The site on this bacterial MerR family transcriptional regulator posed a problem of covering grease. Its largely helical surface exposed a long run of nonpolar side chains, from F73 and L74 through I88, L91 and I95 to M102, bordered by charged residues such as R70, E77 and K94. A binder had to bury the former while accommodating the latter.

Target sequence: MAKGQSDRLFCQFPKRPDTTPLYTIGVVSRMLNIHPQTLRMYERLGLVKPARTEGNTRLYSEADVERIRRIQFLTKELGVNLAGVEVIFDLLEKIEQMQRQMREEMERRTKEMEEEIRRLRRLLGKVVRG

Starting 65-residue minibinder: SSEKAEKLLAFVIREIGDPETYPYAKKALDIYLRNNPSDGGDSDDTFLAAVILLIAILEALRRRQ

Predicted complex (target, then binder):
């Protein structure tokens, strides 16, 4: 059952979760085996911000569900209180922002390198044929 | 080495998700274990280990810029 769990962590990194509002609080409560009161507390503390319908009903997205999974893991498995969860989330956000900036810079440099290589190949083709 | 330290490492690897960050996670865990030989079972030790680990990763990424 646990075979390849580390491979899954390394080889199948999660994509950016979808923010489309999909699930009512009752659905999320059943999906994650978490009491609705706890979900309301997370919102009250600013840890999760689900969308609202015109009737003021909470709708959670896949991104919201994943964030709740992280809160539950930190609190239940690691014993971190909710103030500590907020600090950890802030640090994770900073790391993600820095990783994104580095990826965007690498992409830009790669595209510039590819264009220069194409320019040089065209020049080299003219010299060899000419 | 405590079960919580292993769970913390697994959490960080999943959340950071980039193989180039794994040496930073390993290094931060080694620092935690060196500073908490009693397996980090005390109340807030796991939170402190997580913060130290994430700050070390953030600092390593900053230096790569």

The binder met this surface with helices 1 and 3. All structures and binding changes described here were computed, and none was measured in the lab.

## L8F+I13H

Checked in silico, L8F+I13H looked like a downgrade. In helix 1, binder L8 had rested against target L78, while I13 only grazed target L9. The mutant could not be placed reliably on the target, and the two substitutions could not be judged separately.

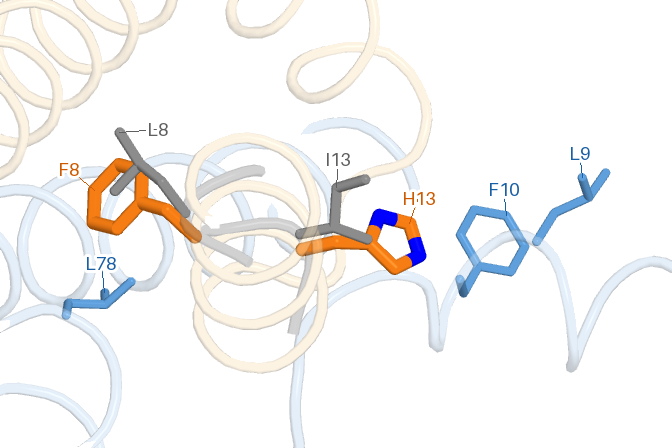
L8F+I13H near target L9, F10 and L78, with old side chains in gray, new ones in orange and target residues in blue. Throughout, dashed lines are the polar contacts of just the one model drawn; the text goes by what most predictions agree on, which may be fewer bonds.

## L58Q

L58Q appeared to impair predicted binding. This helix 3 leucine had lain across target K94, I95 and M98, whereas glutamine kept only M98. A salt bridge from binder R14 to target E66 also disappeared. A polar amide was probably a poor cover for this greasy stretch.

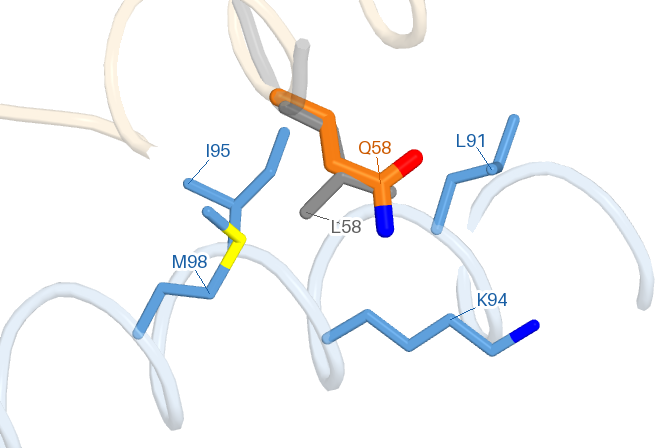
L58Q beside target L91, K94, I95 and M98.

## I57Y

Between I57Y and the best design so far, the computed advantage went heavily to the latter. Binder I57, in helix 3, had touched target I95, and with tyrosine no dependable complex emerged. The larger ring may not have fitted between the helices.

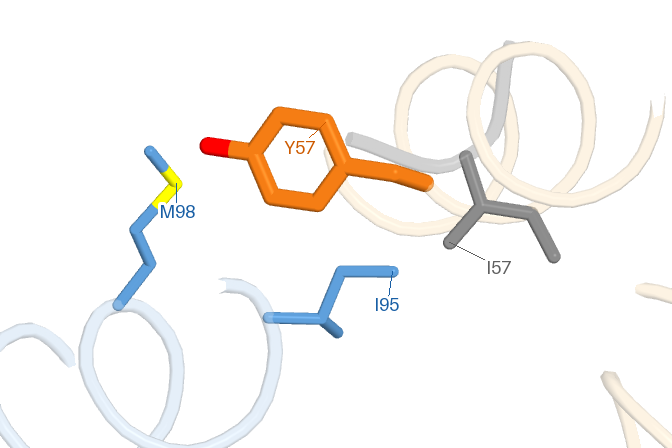
I57Y with target I95 and M98.

## I31E

The binder carrying I31E showed a gain in predicted affinity and became the best design so far. Position 31, in helix 2, made no lasting target contact as either residue, so the interface offered no explanation. Glutamate may simply have suited the binder's own surface better.

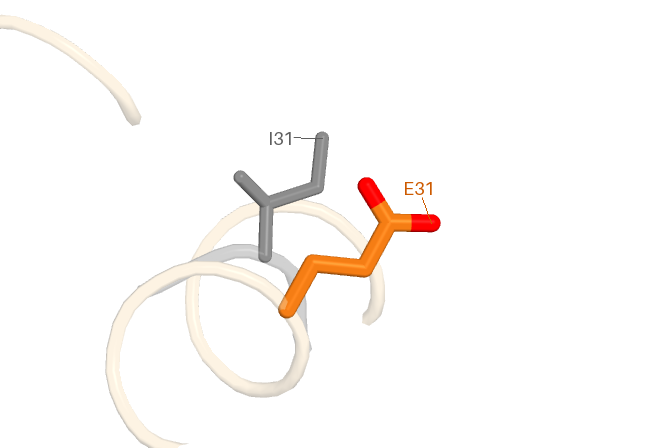
I31E, with no target residue close enough to draw.

## L54I

Modelled on that new background, L54I looked like a large downgrade. Binder L54 had sat in the middle of helix 3 against target I88, L91 and I95, and the mutant had no convincing docked arrangement. Isoleucine is just as greasy but branches next to the backbone, which suggested that shape mattered here.

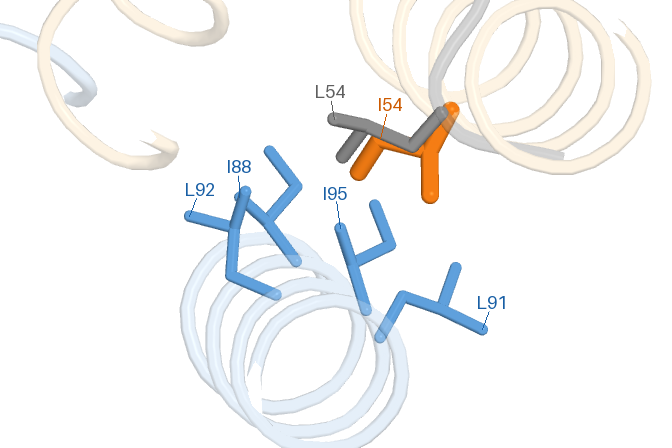
L54I among target I88, L91, L92 and I95.

## I55A

I55A appeared to weaken binding in the model. This helix 3 isoleucine had only brushed target L91, and alanine made no persistent contact. Even that marginal cover may have been useful, or the larger side chain may have supported the binder's fold.

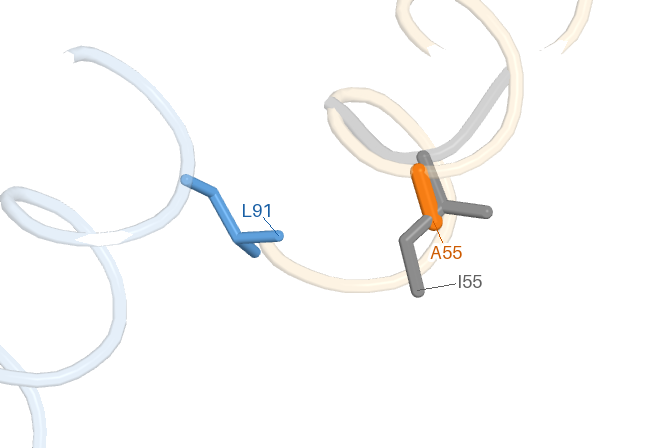
I55A next to target L91.

## E15K+Q65K

Against E15K+Q65K, the best design so far held a wide predicted advantage. Binder E15, in helix 1, had formed a salt bridge with target R70 and leaned on L92, despite the like charge of target E66 nearby. The binder's terminal Q65 had touched target M102. The mutant's position was uncertain. Lysine facing R70 was the natural suspect, though Q65K could have contributed.

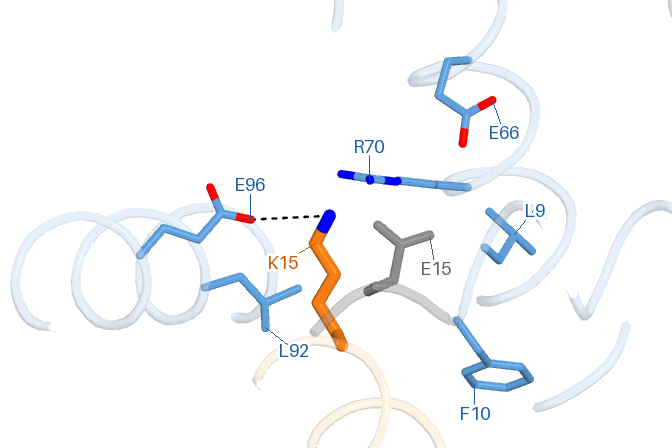
E15K with nearby target residues, including E66, R70 and L92.

## I16V

With I16V, the binder showed higher computed affinity, and the substitution was carried forward. Both residues, in helix 1, packed against target I95 and made a backbone hydrogen bond to target Q99. The unchanged contacts did not explain the gain, although the smaller valine may have settled more comfortably.

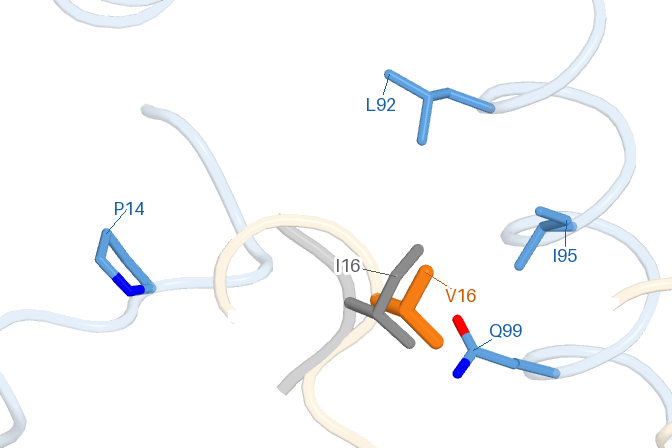
I16V near target P14, L92, I95 and Q99.

## E15D

Tested computationally, E15D looked like a severe downgrade. Binder E15 had still paired with target R70 and touched L92, but the aspartate mutant yielded no trustworthy complex. Since the charge was preserved, the likely problem was reach, aspartate being a methylene shorter. It is also a poorer helix former.

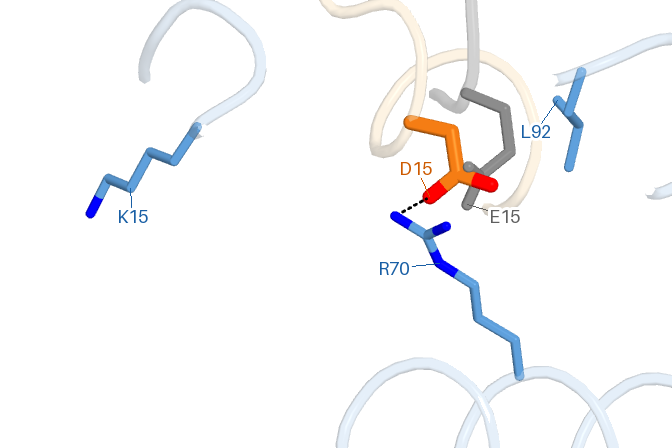
E15D with target K15, R70 and L92.

## G40T+R64M

G40T+R64M appeared to reduce predicted binding. Binder position 40, in a loop, made no sustained target contact either way, and methionine at the end of helix 3 touched target M102 just as arginine had. The contacts left the decline unexplained, and neither substitution could be singled out.

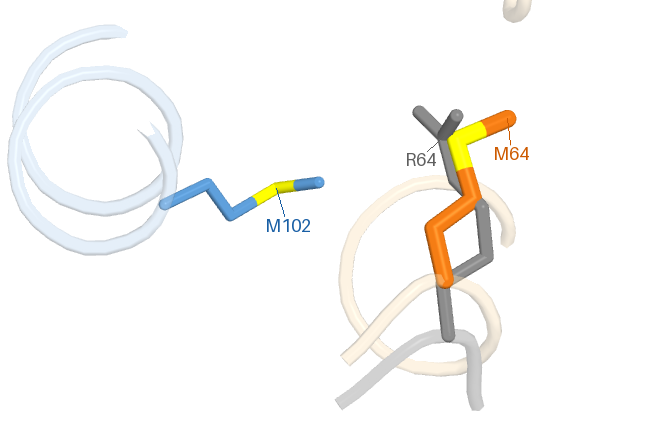
R64M beside target M102.

## F11N

The computed comparison with F11N strongly favored the best design so far. Binder F11 had projected from helix 1 onto target R70, F73, L74 and L92, and with asparagine the model found no secure placement. A small polar side chain presumably could not replace the ring's broad nonpolar face.

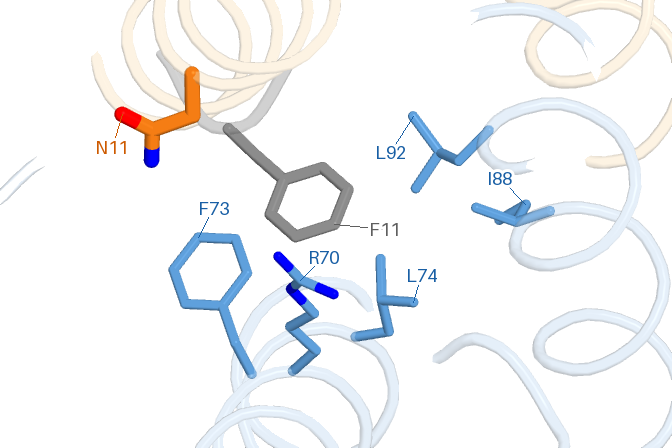
F11N laid onto the earlier design's pose, with target R70, F73, L74, I88 and L92.

## V12I+S43G

The binder carrying V12I+S43G gained predicted affinity, and both substitutions were kept. Position 12, in helix 1, had no consistent target contact before or after. In helix 3, S43 had rested on target G79, while glycine lightly skimmed L78, G79 and V80. Binder T46 picked up target V80, and binder F11 lost target L92. Removing the serine side chain may have let helix 3 nestle against the target loop, but better internal packing by I12 was also possible.

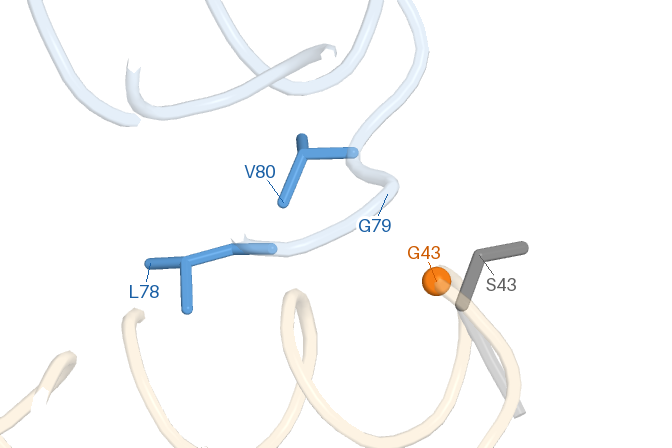
S43G beside target L78, G79 and V80.

## V16S+F47W

In silico, V16S+F47W looked like a major downgrade. Binder S16 kept the backbone hydrogen bond to target Q99 but lost I95. In helix 3, W47 kept target V80, G84 and V87 but lost I88, which phenylalanine had reached. Binder T46 also gave up V80, while F11 regained L92. Both substituted positions shed nonpolar contact, so either could have been responsible.

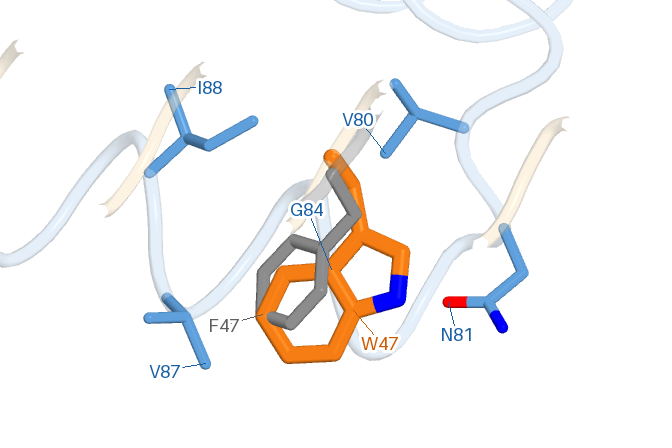
F47W with target V80, N81, G84, V87 and I88.

## L8E+L54W

L8E+L54W appeared to impair modelled binding sharply. Binder L8 had covered target L78, and binder L54 had fitted against target I88, L91, L92 and I95. No reliable complex was obtained. A charge beside L78 and a bulky indole at the center were both plausible liabilities, and the pairing left their shares unknown.

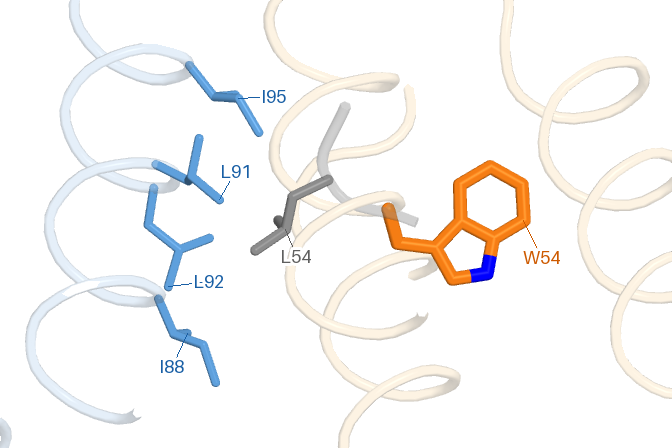
L54W laid onto the earlier design's pose, among target I88, L91, L92 and I95.

## D18N

D18N and the best design so far were roughly tied in predicted binding. This loop aspartate had scarcely reached target Q99, whereas asparagine hydrogen-bonded to it. Binder L61 also gained contact with Q99, while binder Q65 lost target M102. A hydrogen bond at the rim competes with water and may have been worth little. The substitution was not kept.

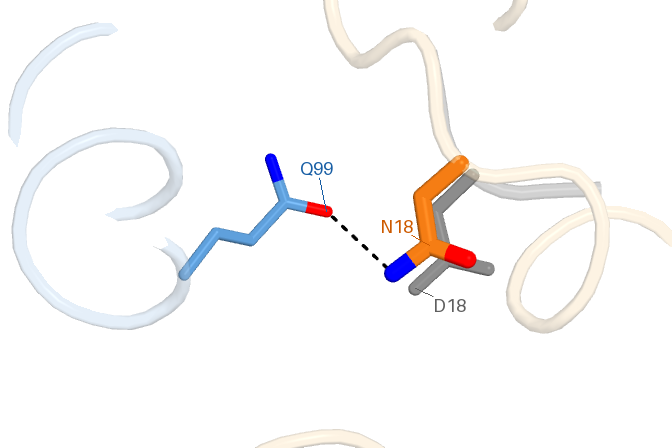
D18N next to target Q99.

## K4F+K7R

The binder carrying K4F+K7R showed a large loss of predicted affinity. In helix 1, K4 had lain against target L78, and K7 had formed a salt bridge with target E77. The mutant could not be docked with confidence. Arginine kept the charge and phenylalanine might have suited a leucine neighbor, so the earlier contacts gave no clear cause.

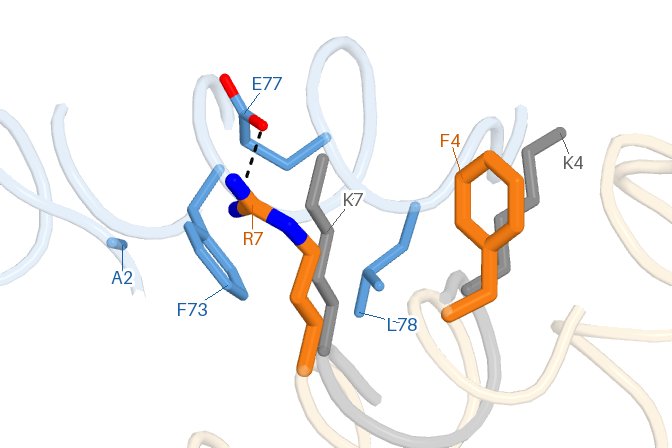
K4F+K7R near target A2, F73, E77 and L78.

## The resulting design

The best design overall carried V12I+I16V+I31E+S43G. It was predicted to bind far better than the starting design, with a confidently modelled interface.

Final sequence: SSEKAEKLLAFIIREVGDPETYPYAKKALDEYLRNNPSDGGDGDDTFLAAVILLIAILEALRRRQ

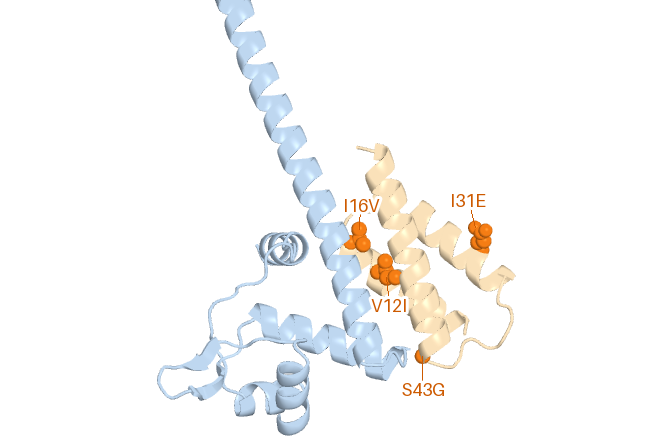
The final complex, with the target in pale blue, the binder in pale orange and side chains that differ from the start as orange spheres.

## What this target wanted

The predictions favored a closely fitted nonpolar face on binder helix 3, with leucine at 54 against target I88, L91, L92 and I95, isoleucine at 57 against I95, and leucine at 58 over K94 and I95. Binder F47 covered target V80 through I88, and I55 was preferred to alanine. Binder T46, A50, V51 and L61 extended this face but were never varied.

On helix 1, the predictions favored an aromatic ring at 11 against target F73 and L74, glutamate at 15 to reach target R70, and a compact valine at 16 against target I95. Binder K4, L8 and K7 met target L78 and E77, though they were changed only in paired substitutions. Glutamate at 31 was favored away from the interface, and I12 with G43 as a pair.

The changes to avoid, on these predictions, were polar side chains at 11 or 58, a bulky ring at 57, and seemingly conservative swaps that altered branching at 54 or length at 15. The computed gains came from leaving those central residues intact while adjusting the margins and the binder's own body.